The target, a DUF4936 family protein from Roseateles: MTPGELYVYYKLRPEDGPTARAAFEAARGSAHIRLMQRVDEGQLLTWMEIYTASDTAFEPVIARAMQAFAQGGRHVERFAPLS

The starting antibody Fv: VH: EVQLQQSGPELVKPGASVKMSCKASGYTFTKYINHWVKQKPGQGLEWIGYINAYNGEAKYNEKFKGKATLTSDKSSSTAYMELSSLTSEDSAVYYCARMVYDDYWGQGTLVTVSA VL: DIVMTQSPATLSVTPGDRVSLSCRASQSVYKALHWYRQKSHESPRLLIKYARKRSSGIPSRFSGSGSGSDFTLSINSVEPEDVGVYYCQNFYYDSLTFGSGTKLEIK

This is the structural model for those sequences.
Amino acid sequence: MTPGELYVYYKLRPEDGPTARAAFEAARGSAHIRLMQRVDEGQLLTWMEIYTASDTAFEPVIARAMQAFAQGGRHVERFAPLS
Amino acid sequence: EVQLQQSGPELVKPGASVKMSCKASGYTFTKYINHWVKQKPGQGLEWIGYINAYNGEAKYNEKFKGKATLTSDKSSSTAYMELSSLTSEDSAVYYCARMVYDDYWGQGTLVTVSA
Amino acid sequence: DIVMTQSPATLSVTPGDRVSLSCRASQSVYKALHWYRQKSHESPRLLIKYARKRSSGIPSRFSGSGSGSDFTLSINSVEPEDVGVYYCQNFYYDSLTFGSGTKLEIK
């Protein structure tokens, strides 16, 4: 059984970007969870969190920290390497 | 329920070291960061640093580098702080906490440094 | 280094008064600011998170406002149980910083 990775995305208000980033950094500490922003234009920011297989158990902690900022929904998708 | 149970008060001499503990229960210890906060009698709160039980890494307020050492033990769900080369300036209550996106605090450990 | 300056240092009030506690950051922390209350011989308790949002279980008489570098905690009708020291805390930069505190006393 191959461990999966999580790809988690949500939208947030642009004015909340700096505060939400601070909350994310505080929640992840030194864990190796990447935070990406979609490069296209929109009225809301779209952020993507990327969890390696060894970090997926940490996702609920990050979800709780980001709860105050996510607009609409928090979308969680699991991917495994093609064999 | 989440609880952070800290070790009892310590009376120690100048120049010595002290190691205190913060035992976590009611949650998965390795998924959360444990912060430490100093409060001298009648004074404000001062952040010391954190230990990330997930990967064992610590981060320190620059003021406490060399004074405090933060560690954790996954098997006992316990975070530790050791204070070295104690002086009267180290006499304080020390809290462990899950904070920023959480609000869970230990009851505090009183350290008294006295000749 | 971020300096969090709170004023006044001490505030003596009568139950029912409306009060405002100030917290200023030496540079912008956006809304990455929390307010805590610490009662005598107790651990701190989170009152307001992200500058403006009441924490769970906090009475509606508490409110927060501001962003950037200038923040206010308001209590619209002080009760005797509100005695304690109020701290602001920034978490925007690499280290967490508490303000010096505002002590609230009842006359």
């Amino acid at each position: 059984m191959t461990p999966g990775e999580l790809y988690v995305y949500y939208k947030l208000r642009p004015e909340d970007g700096p505060t939400a980033r601070a909350a994310f950094e505080a929640a992840r500490g030194s864990a190796h969870i990447r935070l990406m922003q979609r490069v296209d234009e929109g009225q809301l920011l779209t952020w993507m969190e990327i969890y390696t297989a060894s970090d997926t158990a940490f996702e609920p902690v990050i979800a709780r920290a980001m709860q105050a900022f996510a607009q609409g929904g928090r979308h969680v998708e699991r991917f495994a390497p093609l064999s | 329920e989440v609880q952070l149970q800290q070790s009892g008060p310590e009376l120690v001499k100048p120049g010595a070291s002290v190691k205190m503990s913060c035992k976590a229960s009611g949650y998965t210890f390795t998924k959360y960061i444990n912060h430490w906060v100093k409060q001298k009698p009648g004074q404000g709160l001062e952040w010391i640093g954190y230990i990330n039980a997930y990967n064992g890494e610590a981060k320190y307020n620059e003021k406490f580098k060399g004074k405090a050492t933060l560690t954790s033990d996954k098997s006992s769900s316990t975070a530790y702080m050791e204070l070295s080369s104690l002086t009267s300036e180290d006499s304080a209550v020390y809290y462990c906490a899950r904070m920023v996106y959480d609000d869970y605090w230990g009851q505090g450990t009183l350290v008294t440094v006295s000749a | 280094d971020i300096v969090m300056t709170q004023s006044p240092a001490t505030l003596s009030v009568t139950p029912g008064d409306r009060v405002s506690l100030s917290c200023r950051a030496s540079q912008s922390v956006y809304k990455a600011l929390h307010w805590y209350r610490q009662k005598s011989h107790e651990s701190p308790r989170l009152l307001i998170k992200y500058a403006r949002k009441r924490s769970s279980g906090i009475p509606s008489r508490f409110s927060g406002s501001g962003s950037g570098s200038d923040f206010t905690l308001s209590i619209n009708s002080v009760e005797p149980e509100d005695v304690g020291v109020y701290y602001c805390q920034n978490f925007y930069y690499d280290s967490l910083t508490f303000g010096s505190g505002t002590k609230l006393e009842i006359k």

The site is a largely helical, alanine-rich surface spanning roughly target residues 13–32 and 55–69, with a loop at S30 and charges at D16 and R64. Antibody residues carry a VH or VL prefix and are numbered sequentially along each chain; unprefixed residues belong to the target. All structures and binding outcomes here come from computer prediction, not measurement. Each mutant is compared with the incumbent, the best design so far.

## Two lysines

What do VH K31L and VL K31R do? Together they are predicted to improve binding, and both are kept. The leucine retains lysine's contact with A57 and also reaches F58, plausibly suiting that nonpolar patch. The arginine preserves the salt bridge to D16 and the contacts with T19. Either mutation could be responsible.

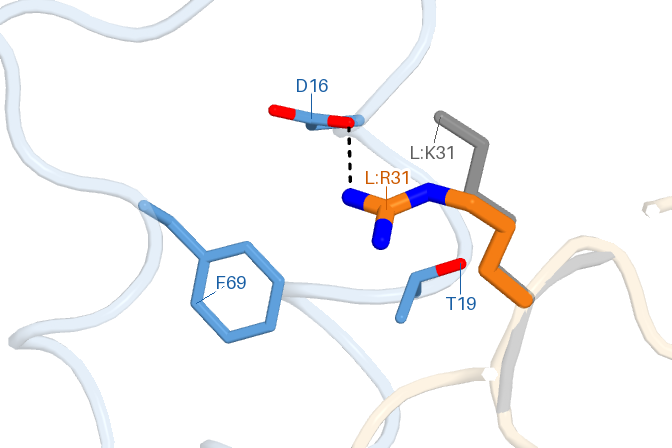
VL K31R beside D16, T19 and F69, with the old side chain gray, the new orange and the target blue. Only one of the repeated predictions is pictured each time, with dashes for its possible hydrogen bonds; the text follows the consensus of the predictions, so the two can differ.

## An extra carbon and an amide

Do VH V100I and VL D94N matter? Predicted binding is about the same, so the incumbent stays. Isoleucine rests on A26 as valine does, while VH Y101 loses its contact there. Neither residue at VL 94 consistently reaches the target.

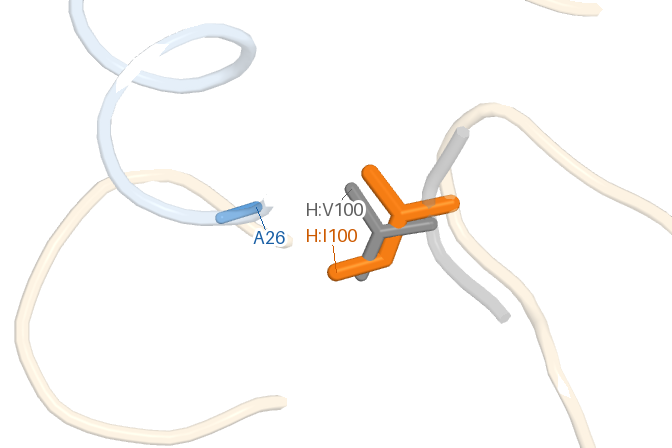
VH V100I next to A26.

## Tyrosines in the third loops

How do VH Y101V and VL Y92L fare? They are predicted to improve binding and join the incumbent. Valine keeps A27 and A65 but gives up A26 and V61. Leucine only grazes P18 and A22, where tyrosine lay against P18. These reduced contacts do not explain the gain.

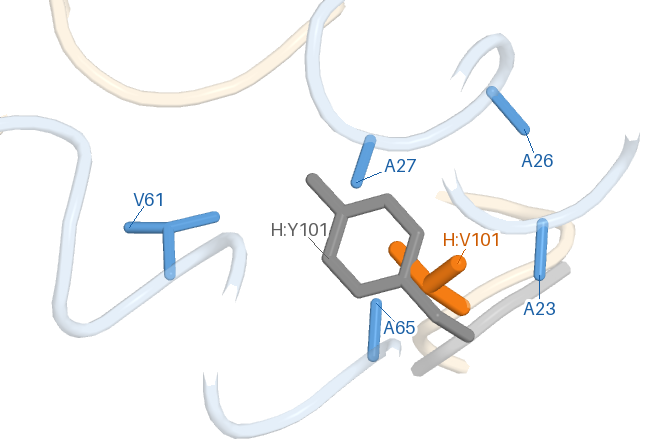
VH Y101V among A26, A27, V61 and A65.

## Two VL charges

What about VL K53R with VL D94N? Modelled binding hardly moves, and neither is kept. Unlike lysine, arginine settles against A68 and hydrogen-bonds to its backbone, while asparagine makes firmer contact with E25. Added contacts need not mean a better design.

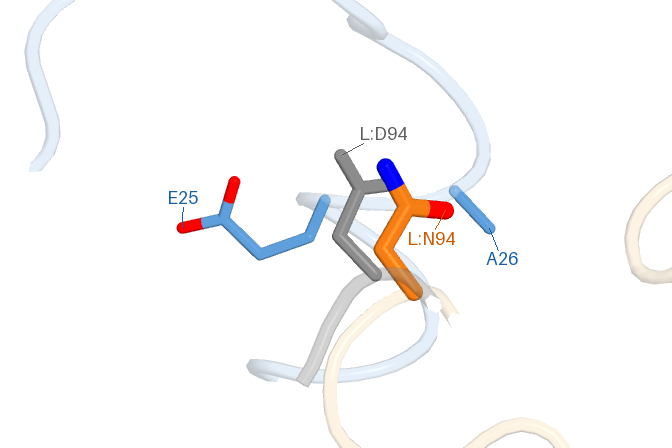
VL D94N near E25 and A26.

## Two acids

Does pairing VH E57D with VL D94N make a difference? Essentially none is predicted, and the incumbent stands. The shorter acid adds a hydrogen bond to S30, while asparagine merely brushes E25, A26 and now G29.

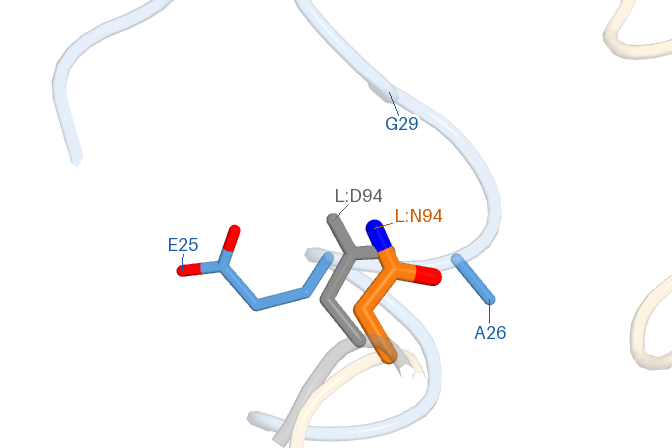
VL D94N with E25, A26 and G29.

## Aromatics in CDR-L3

What follows from VL F91Y and VL Y93R? The pair is predicted to impair binding severely and is dropped. The new tyrosine keeps A22 and adds A23, and arginine skims E25 as its predecessor does. Burying a hydroxyl against alanines may be costly, but the contacts show no clear cause.

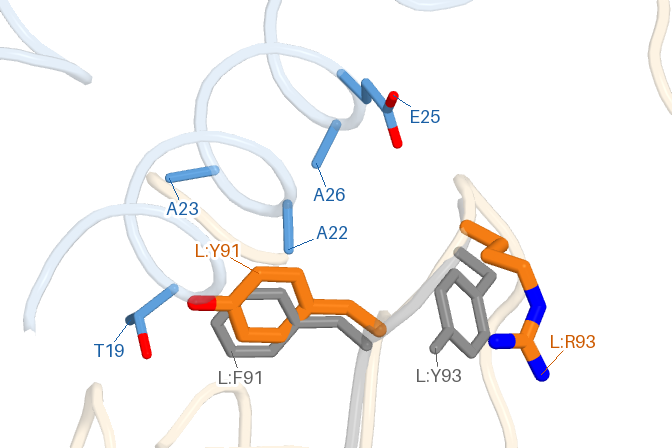
VL F91Y and VL Y93R facing A22, A23 and E25.

## Isoleucine and histidine

Do VH Y54I and VL D94H shift the balance? Predicted binding stays level, so neither is adopted. Isoleucine holds on to F58 but cannot make tyrosine's hydrogen bond to the S54 backbone. Histidine leans on E25, and VH N52 gains a hydrogen bond to the backbone of R28.

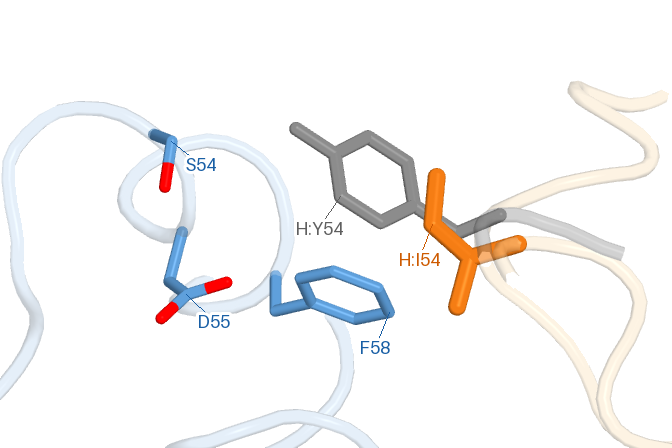
VH Y54I beside S54, D55 and F58.

## Alanine and glutamate

And VH Y54A with VL D94E? Again predicted binding is about unchanged, and the incumbent remains. Alanine loses the S54 bond and most contact with F58, glutamate lies against the like-charged E25, and VH V101 picks up A23. Both mutated positions appear tolerant in this background.

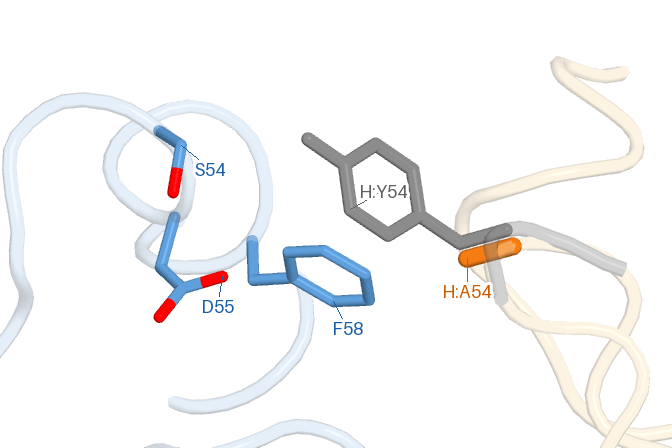
VH Y54A beside S54, D55 and F58.

## Opposite charges on VL

What happens with VL Y50R and VL L92E? They are predicted to impair binding greatly and are discarded. In the incumbent, the tyrosine covers A23, A68 and F69, and the leucine grazes P18 and A22. The mutant cannot be placed reliably, so a mismatch between charges and nonpolar surface is only an inference.

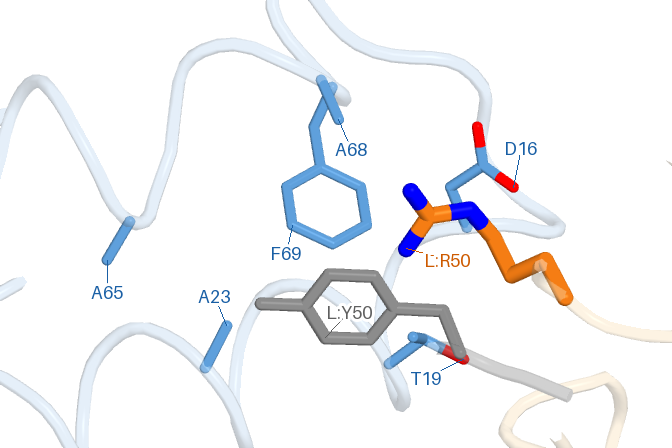
VL Y50R with target residues including A23, A68 and F69.

## A ring and an amide

How does VH N52F do alongside VL D94N? This mutant is predicted to improve binding and becomes the incumbent. Phenylalanine trades a hydrogen bond to S30 for packing along R28, G29, S30, A31 and F58. VL N94 hydrogen-bonds to the E25 backbone, VH Y54 gains A31, and VH E57 switches from packing against S30 to hydrogen-bonding with it. Earlier mutants containing VL D94N were neutral, which hints at the ring's importance, though VH N52F is never tested alone.

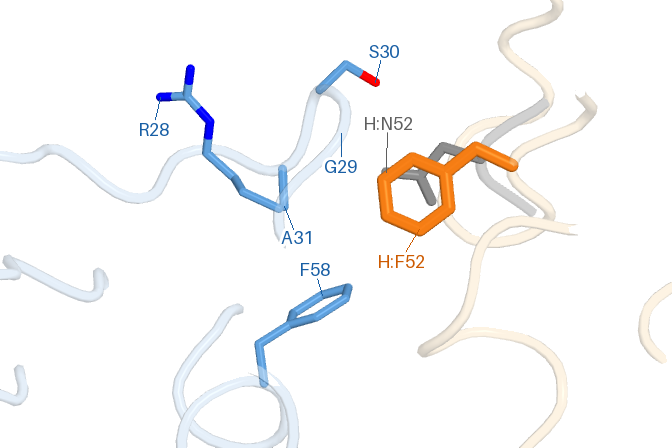
VH N52F with R28, G29, S30, A31 and F58.

## One smaller, one larger

What comes of VH L31A plus VH Y54W? They are predicted to impair binding and are left behind. Both positions still touch F58, but alanine loses A57 and V61, and tryptophan loses target A31 and a hydrogen bond to D55. These losses may outweigh a new contact between VH I33 and G29.

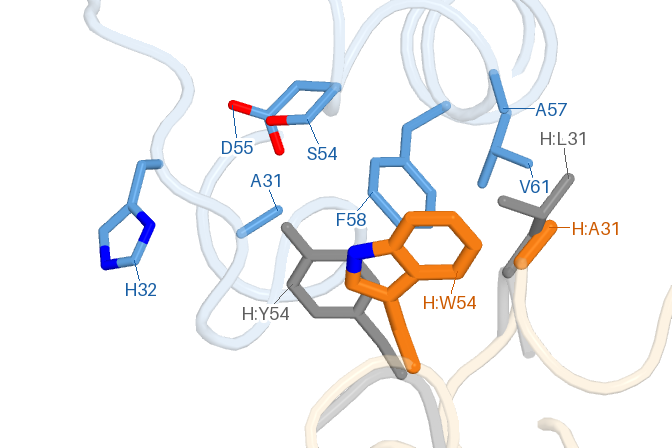
VH Y54W and VH L31A around target A31, D55, A57, F58 and V61.

## Same charges, different reach

Do VH E57D and VL K53R alter anything? Computed binding is much the same, and neither is kept. Aspartate retains the S30 hydrogen bond and adds packing there, while arginine again reaches A68 and its backbone.

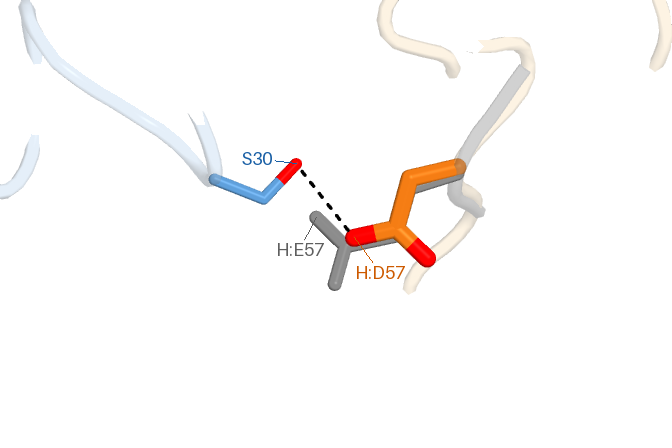
VH E57D next to S30.

## Longer side chains

Where do VH V101I and VL A32R lead? They are predicted to impair binding sharply, so the incumbent holds. Its valine sits on A27 and A65, and its alanine lightly touches T19 and A22. No dependable arrangement emerges for the mutant. Arginine may crowd the helix, since VH 101 has already accommodated a larger tyrosine, but the effects cannot be separated.

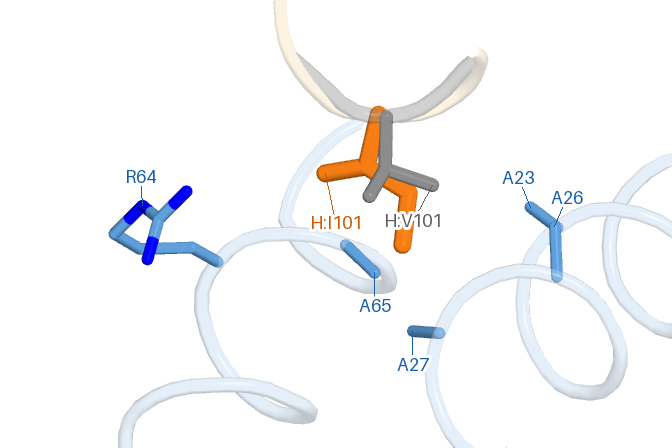
VH V101I, overlaid on the incumbent's pose, near A27 and A65.

## One carbon each way

What of VH E57D with VH V100I? Predicted binding is effectively unchanged, and both are set aside. The contacts agree: the acid still hydrogen-bonds to S30, and the branched side chain still meets A26.

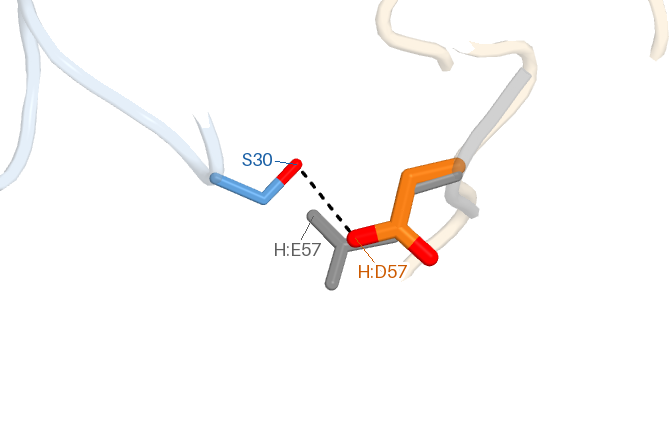
VH E57D and target S30.

## Aspartate and leucine

How about VH E57D with VL R31L? Binding is expected to stay similar, leaving the incumbent in place. Leucine keeps the T19 contacts, but removes both the D16 salt bridge and a like charge near R13, effects that may cancel. Aspartate holds S30, and VL K53 gains a hydrogen bond to the A68 backbone.

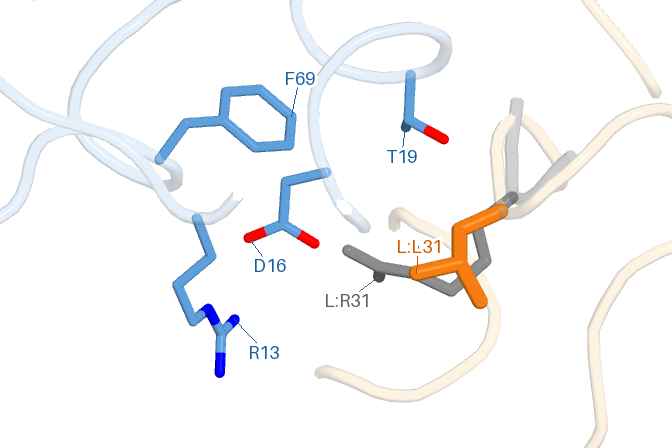
VL R31L near R13, D16 and T19.

## Proline and leucine

What do VH I33P and VH F52L bring? Predicted binding is comparable, and neither is adopted. Proline, like isoleucine, makes only glancing contact. Leucine keeps S30, A31 and F58 but releases R28 and G29, while VH Y50 engages G29 and the S30 backbone, perhaps compensating. VH Y54 loses target A31 and swaps its D55 bond for the S54 backbone, and VH E57 loses its S30 bond.

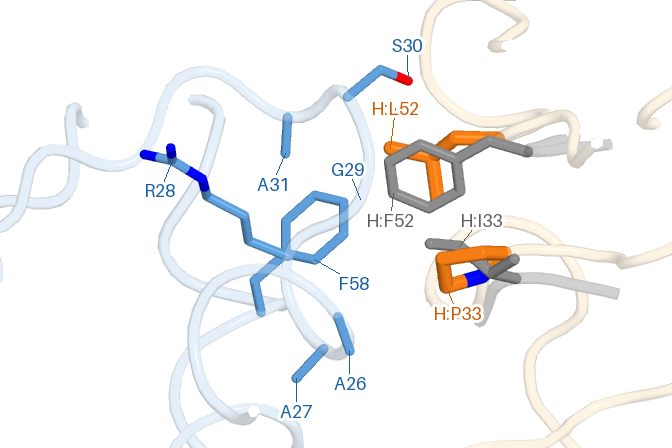
VH F52L and VH I33P beside target residues A26 to A31 and F58.

## What this target wants

The best design carries VH K31L, VH N52F, VH Y101V, VL K31R, VL Y92L and VL D94N, which together are predicted to improve binding greatly over the start.

Its sequence: VH: EVQLQQSGPELVKPGASVKMSCKASGYTFTLYINHWVKQKPGQGLEWIGYIFAYNGEAKYNEKFKGKATLTSDKSSSTAYMELSSLTSEDSAVYYCARMVVDDYWGQGTLVTVSA VL: DIVMTQSPATLSVTPGDRVSLSCRASQSVYRALHWYRQKSHESPRLLIKYARKRSSGIPSRFSGSGSGSDFTLSINSVEPEDVGVYYCQNFLYNSLTFGSGTKLEIK

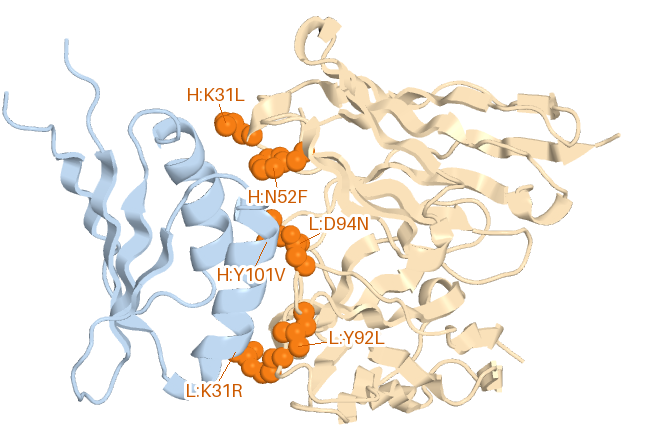
The final complex, with the target pale blue, the binder pale orange and the mutated side chains as orange spheres.

The predictions favor nonpolar side chains over the target's nonpolar surface: leucine at VH 31 against A57, F58 and V61, phenylalanine or leucine at VH 52 against the S30 loop, and compact branched residues at VH 100 and VH 101 over the alanines. VL Y50 and VL F91 supply aromatic cover around A22, A23 and F69.

Polar contacts accompany this packing, including VH D102 to R64, which is never varied, and VL R31 to D16, which appears replaceable. Conservative swaps at VH 57 and VL 53 offer no predicted gain, and VL 94 accepts several polar residues.

The predictions disfavor shrinking VH 31 while enlarging VH 54. Above all, they disfavor the mutants that put new charges on the VL face at positions 32, 50, 92 or 93, although each comes with a second mutation that may share the blame.